The target is a Streptomyces protein annotated as a transcription factor zinc-finger domain-containing protein.

Target sequence: MSQTPDFLDGNAAAGELQSVFGTDMTMASGRCRGCDEEMVLAQAHAYLGGPGMVLRCPGCEGVLMRLVRSPSQMWLDAGGLAYVQMPVPA

Starting minibinder sequence: SYLRAILHGGYLTLHFDENAPPSLSNASLEQKRAAVRIIGNMIKNMFPGDKKARKEVEKIVKEAEKDPDFDIEEVFERLRKVWEKARN

Backbone model:
Amino acid sequence: MSQTPDFLDGNAAAGELQSVFGTDMTMASGRCRGCDEEMVLAQAHAYLGGPGMVLRCPGCEGVLMRLVRSPSQMWLDAGGLAYVQMPVPA
Amino acid sequence: SYLRAILHGGYLTLHFDENAPPSLSNASLEQKRAAVRIIGNMIKNMFPGDKKARKEVEKIVKEAEKDPDFDIEEVFERLRKVWEKARN
Repeated sequence: MSQTPDFLDGNAAAGELQSVFGTDMTMASGRCRGCDEEMVLAQAHAYLGGPGMVLRCPGCEGVLMRLVRSPSQMWLDAGGLAYVQMPVPA
Repeated sequence: SYLRAILHGGYLTLHFDENAPPSLSNASLEQKRAAVRIIGNMIKNMFPGDKKARKEVEKIVKEAEKDPDFDIEEVFERLRKVWEKARN
């Protein structure tokens, strides 16, 4: 019997990211402020066990981004990212 | 702590530190408008309880949608100021 990993795949993270930015984020990249690693954000480790999502750096496990949901609102903290880069619709 | 937007080559890059390279944005009107909407959505979602920031973002986005000749660097600066004020 295979075990699911402690984190979710890129489809789950991309959906949450799209709800934040209002655009397709499957090809978006970012840079970890803690260890300077650059990655595709959908390939970062996503955790949905709480009231939203936490993205962690696959290299240093530092928090890149937190999304917190309540019944009426959504909160974003991107403090672990030096930058995020995303394609823009043509 | 800064927010610097660069729109080039079909990509929007949002820098949250001082290390953004000096560059001018180069994009089509549709790309410029999309970038303004993306940044606007991000600011509203980062500060959901700040009604003043929400109204100002919505105003900036709406103006960009109506003006085909808007200056993207001026609009990015207006959005950055909303973000800075909301953080403080």

All structures and binding changes described here were predicted by a computational model, and none was observed in an experiment.

## Variant 1: L7Y

Binder L7, on the first strand, rested against target V88. In the model, L7Y seemed to diminish affinity greatly, so the starting design remained the parent sequence. The tyrosine still reached V88, but binder Q31 lost that residue and binder L14 lost target V84. The larger ring may have disturbed the packing around it.

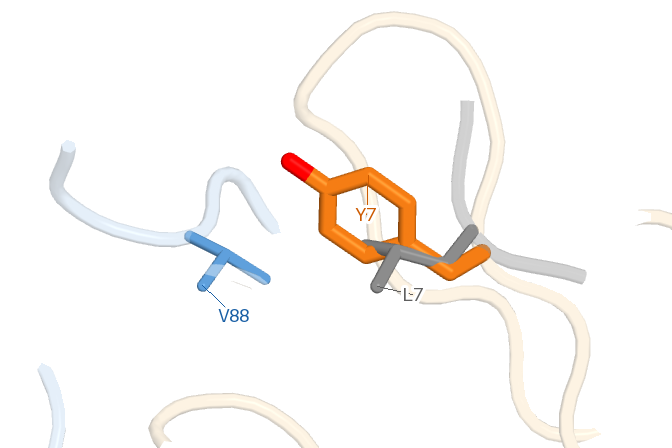
L7Y beside target V88, with the old side chain gray, the new one orange and the target blue. Here and below, any dashes link polar atoms that lie close in one sampled model; some don't hold up in repeat predictions, and the text doesn't count them.

## Variant 2: T13V+F16L

Binder T13, on the second strand, touched target Y83 and hydrogen-bonded to Q85. In the following loop, F16 lay against target L81 through V84 and made backbone hydrogen bonds to R33 and A82. The predicted affinity conferred by T13V+F16L trailed that of the parent sequence by a wide margin.

Valine kept both neighbors but lacked the hydroxyl for the Q85 bond. Leucine touched target A78 and L81 and kept the A82 bond, while losing R33, Y83 and V84. Either swap could have been responsible.

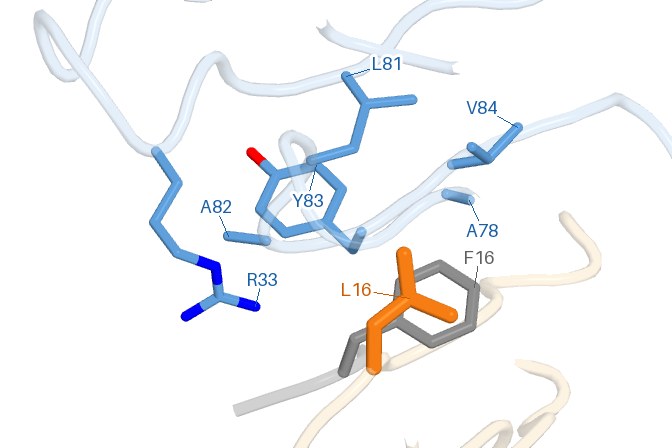
F16L among target R33, A78 and L81 through V84.

## Variant 3: L12N

Binder L12, on the second strand, met target M86 through both side-chain packing and a backbone hydrogen bond. Set against the parent sequence, the L12N variant was predicted to be a weaker binder. It adopted a different pose, with N12 hydrogen-bonded to the backbone of target M74 and L76. A polar amide probably could not supply the nonpolar packing that supported the original arrangement.

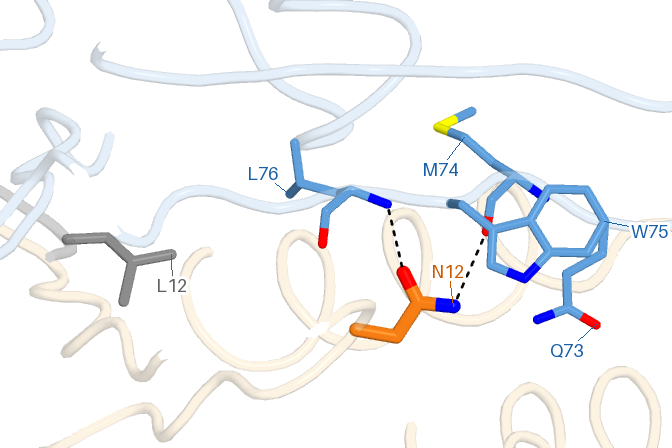
L12N near target Q73 through L76, with the old binder laid onto the new pose.

## Variant 4: P48K

Binder P48, in the loop after the first helix, sat against target Q73, M74 and W75. Computed affinity after P48K stood below that of the parent sequence. The lysine gave up those contacts and ended up near target R69. Lost packing and repulsion between the positive charges likely outweighed a new salt bridge from binder D17 to target R33.

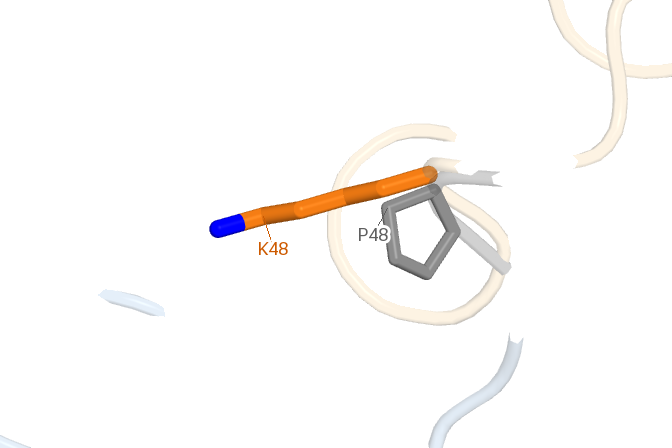
P48K, with the old binder superimposed on the new pose.

## Variant 5: L14F

On the second strand, binder L14 paired its backbone with target V84 and leaned on V84 and M86. With L14F, predicted binding weakened sharply. The backbone bond survived, but the ring contacted target F21 and M86. Binder L7 lost target V88 and binder F16 lost its bond to target R33, despite gains elsewhere. This suggests that the site needed leucine's shape as well as its hydrophobicity.

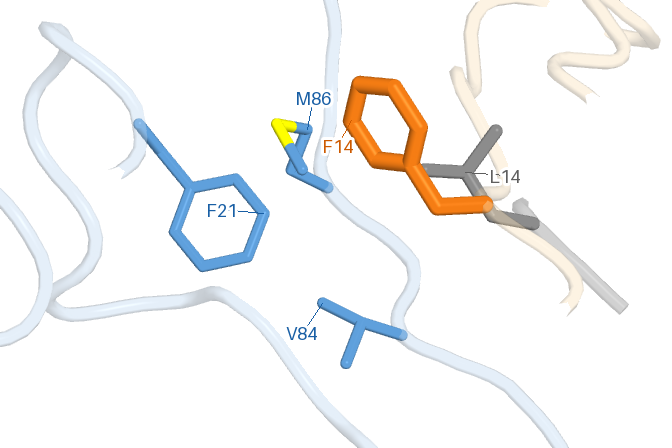
L14F with target F21, V84 and M86.

## Variant 6: Q31A

Binder Q31, on the first helix, lay against target V88. Q31A seemed to diminish the modelled affinity. Alanine only grazed target V88 and P89, and contacts with target R33, A82 and M74 dropped away elsewhere. Although glutamine has a polar tip, its methylene groups can cover a nonpolar neighbor, and alanine was probably too short to do that.

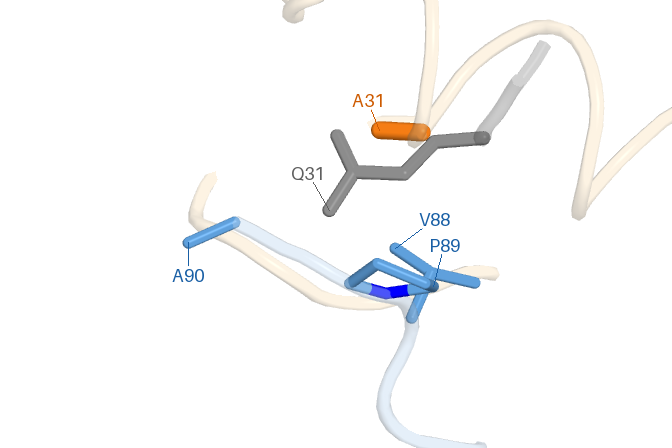
Q31A next to target V88, P89 and A90.

## Variant 7: Y11F+N45W

Binder Y11, on the second strand, covered target Q85, M86 and P87. N45, on the first helix, touched target M74 and hydrogen-bonded to the backbones of V20 and L76. The predicted affinity conferred by Y11F+N45W exceeded that of the parent sequence, and both swaps were carried forward.

F11 kept target Q85 and P87. W45 spread across target S19, V20, L67 and M74, replacing the earlier hydrogen bonds with one to the S19 backbone, and binder E30 picked up target A90. Covering a largely nonpolar patch with an indole is a plausible source of the gain, but neither swap was tested alone.

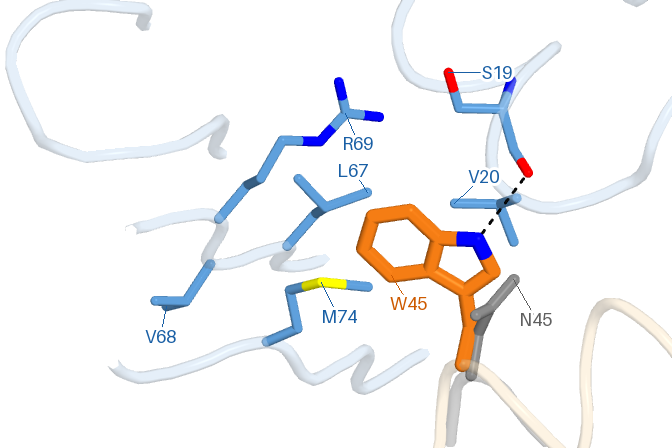
N45W among target S19, V20, L67, V68, R69 and M74.

## Variant 8: L12T+P48V

In the new parent sequence, binder L12 still held target M86, and binder P48 touched target M74 and W75. Modelled affinity after L12T+P48V stood far below that of the parent sequence. T12 kept the backbone bond and contacted target M86 and V88, while V48 reached only target Q73. Packing against target V84, P89 and A90 was lost elsewhere. A more polar strand residue and a loop without its rigid proline may both have contributed.

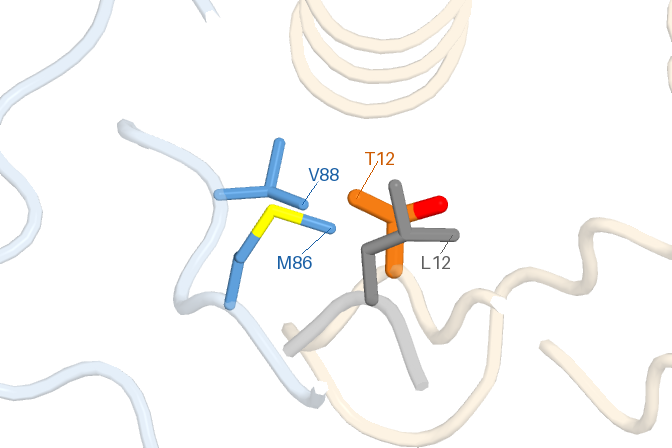
L12T beside target M86 and V88.

## Variant 9: I38R

From the first helix, binder I38 contacted target F21, T23 and M86. With I38R, binding weakened in the prediction. Arginine kept T23, reached target V88 and hydrogen-bonded to the P87 backbone, but left F21 and M86. New hydrogen bonds, including others from binder Q31 and N41, apparently did not make up for the nonpolar bridge between those two target residues.

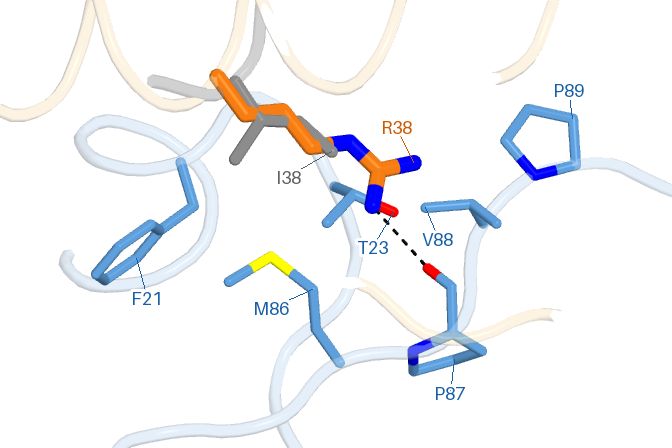
I38R with target F21, T23 and M86 through P89.

## Variant 10: Q31A+N41G

These two residues of the binder's first helix touched different parts of the target, Q31 meeting V88 and N41 meeting F21. Q31A+N41G seemed to cut predicted affinity severely. A31 only brushed target V88 and P89, and G41 scarcely reached target V20. Q31A had already been unfavorable in the starting design, and glycine probably added to the cost by removing the F21 contact and loosening the helix.

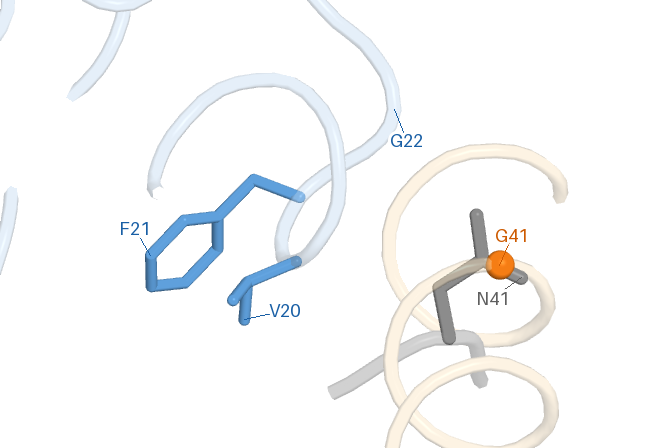
N41G near target V20, F21 and G22.

## Variant 11: L12R

This swap put arginine where binder L12 had paired with target M86 and nestled against its side chain. The L12R variant, set against the parent sequence, was expected to be a much weaker binder. The model could not place it reliably, so there were no contacts to explain the result. A long, charged side chain may simply have been a poor match for this nonpolar site.

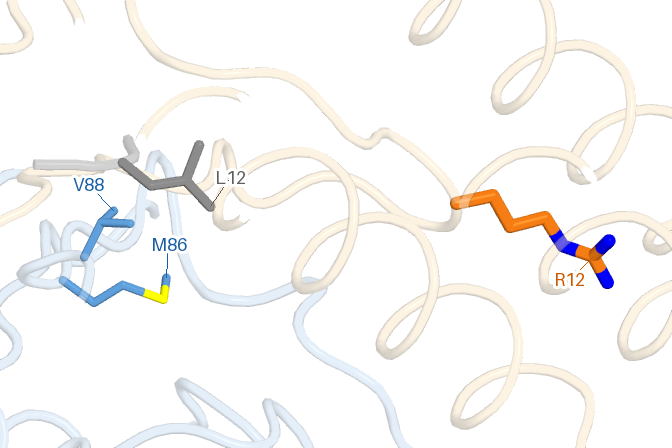
L12R near target M86 and V88, with the variant laid onto the earlier design's pose.

## Variant 12: H15V+F16G

Binder H15, at the end of the second strand, touched target Y83. F16 contacted target A78 and L81 through V84, with backbone bonds to R33 and A82. The computed affinity conferred by H15V+F16G fell far short of that of the parent sequence.

Neither new residue held a consistent contact with the target, and binder L7, L14 and D17 also lost packing. Removing the phenyl ring probably mattered, though its effect could not be separated from that of H15V.

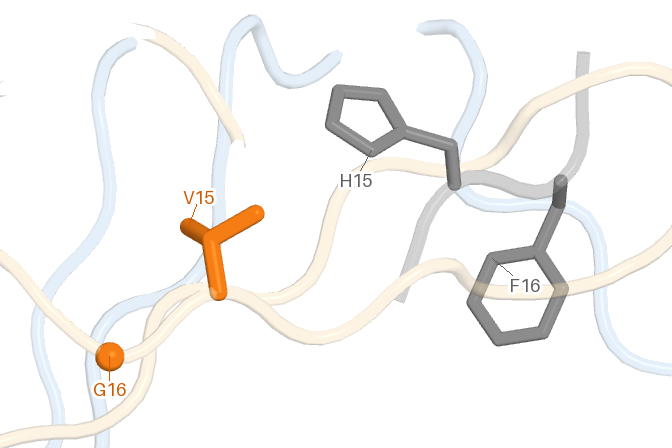
H15V+F16G, with the old binder laid onto the new pose.

## Variant 13: W45Y

Binder W45 lay across target S19, V20, L67 and M74 and hydrogen-bonded to the S19 backbone. Predicted affinity after W45Y stood above that of the parent sequence, so Y45 was carried forward alongside F11.

Tyrosine still touched target S19, V20 and M74. It gave up L67 and the S19 hydrogen bond, but regained the backbone pairing with target L76 that asparagine had made. The smaller ring may have covered enough of the patch while letting the two backbones meet.

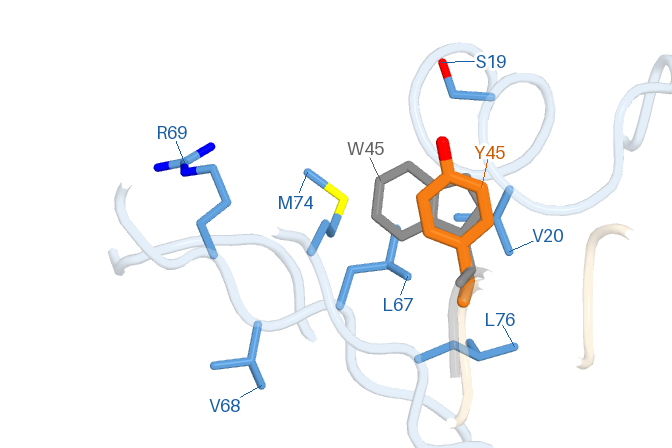
W45Y among target S19, V20, L67 through R69, M74 and L76.

## Variant 14: N41G

Binder N41, still resting on target F21, was now swapped on its own. With N41G, modelled binding weakened greatly. Glycine made only glancing contact with target V20, and binder Y45 lost target S19. The swap was therefore costly even without Q31A, probably through lost F21 packing, glycine's poor fit in a helix, or both.

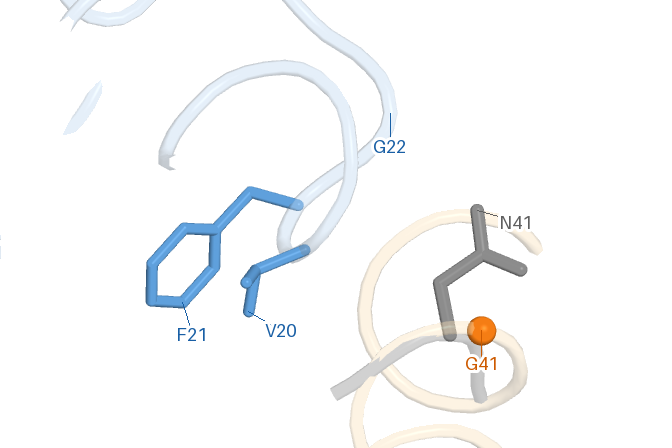
N41G beside target V20, F21 and G22.

## Variant 15: N41D+M46K

On the binder's first helix, N41 touched target F21 and M46 touched target L76. N41D+M46K seemed to lower affinity in the model. D41 only skimmed target V20, F21 and G22, while K46 traded the L76 packing for a backbone hydrogen bond to target W75. Both swaps put charge beside nonpolar residues, which likely hurt, but their separate shares are unknown.

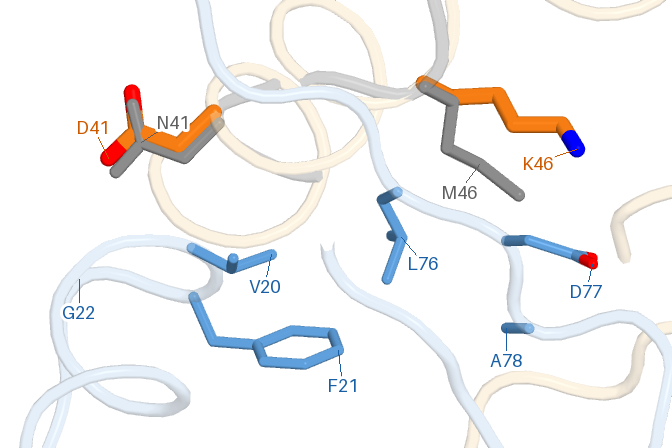
N41D+M46K with target V20 through G22 and L76 through A78.

## Variant 16: L7K

Lysine replaced binder L7, the first strand's contact with target V88. Compared with the parent sequence, the L7K variant was predicted to be a far weaker binder. No trustworthy binding arrangement emerged, so the cause is uncertain. Together with L7Y, the result suggests that this position suited a moderately sized aliphatic side chain.

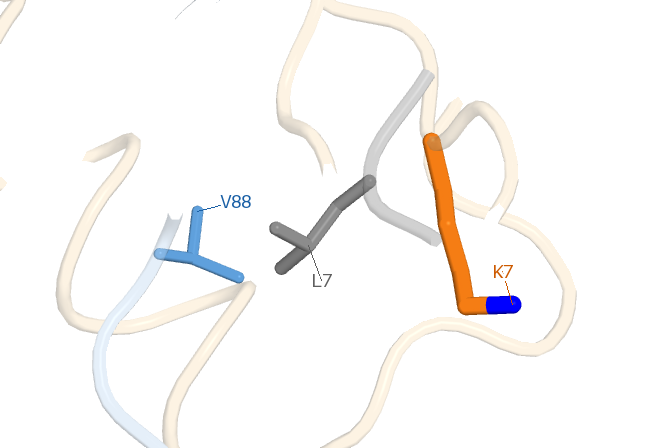
L7K next to target V88.

## Variant 17: L12Y+D17E

Binder L12 was paired with target M86, and D17, in the loop after the second strand, touched target A82. The expected affinity conferred by L12Y+D17E trailed far behind that of the parent sequence. The complex was too uncertain for its contacts to be interpreted. Earlier results at position 12 make the bulky tyrosine a reasonable suspect, but D17E cannot be ruled out.

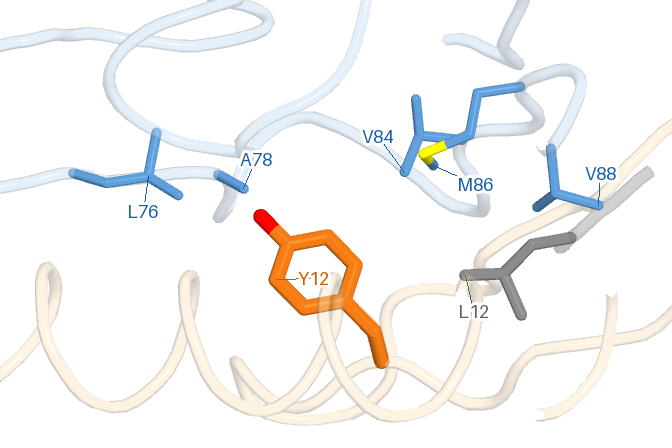
L12Y near target L76, A78, V84, M86 and V88, with the variant laid onto the earlier design's pose.

## The final design

The best design overall was variant 13, which differed from the start by Y11F+N45Y. It was predicted to bind better than the starting design, and its interface was modelled with confidence.

Final sequence: SYLRAILHGGFLTLHFDENAPPSLSNASLEQKRAAVRIIGNMIKYMFPGDKKARKEVEKIVKEAEKDPDFDIEEVFERLRKVWEKARN

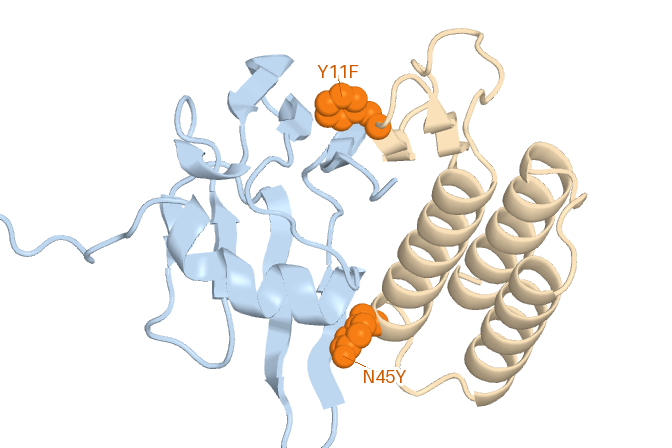
The final complex, with the target pale blue, the binder pale orange and the side chains changed by Y11F+N45Y as orange spheres.

## What this target wants

The predictions favored a binder that ran alongside target residues 82 to 88, with backbone hydrogen bonds from binder G10, L12, L14 and F16 to target V88, M86, V84 and A82, respectively. Leucine did best at binder positions 7, 12 and 14, facing the target's valines and methionine. Binder T13, H15 and the ring of F16 also looked worth keeping, though they were only changed in pairs. Both aromatic residues at position 11 covered target Q85 and P87.

On the binder's helix, the predictions favored the reach of Q31 toward target V88, nonpolar I38 between target F21 and M86, and neutral N41 and M46 against target F21 and L76. Position 45 did best with tyrosine, which covered target V20 and M74 while allowing backbone pairing with L76. Proline was preferred at binder position 48.

The changes to avoid were charge at nonpolar contacts or near target R69, aromatic rings in place of the strand leucines, and trimming contacting side chains to alanine or glycine. Extra hydrogen bonds or salt bridges generally did not rescue predicted binding once that packing was lost.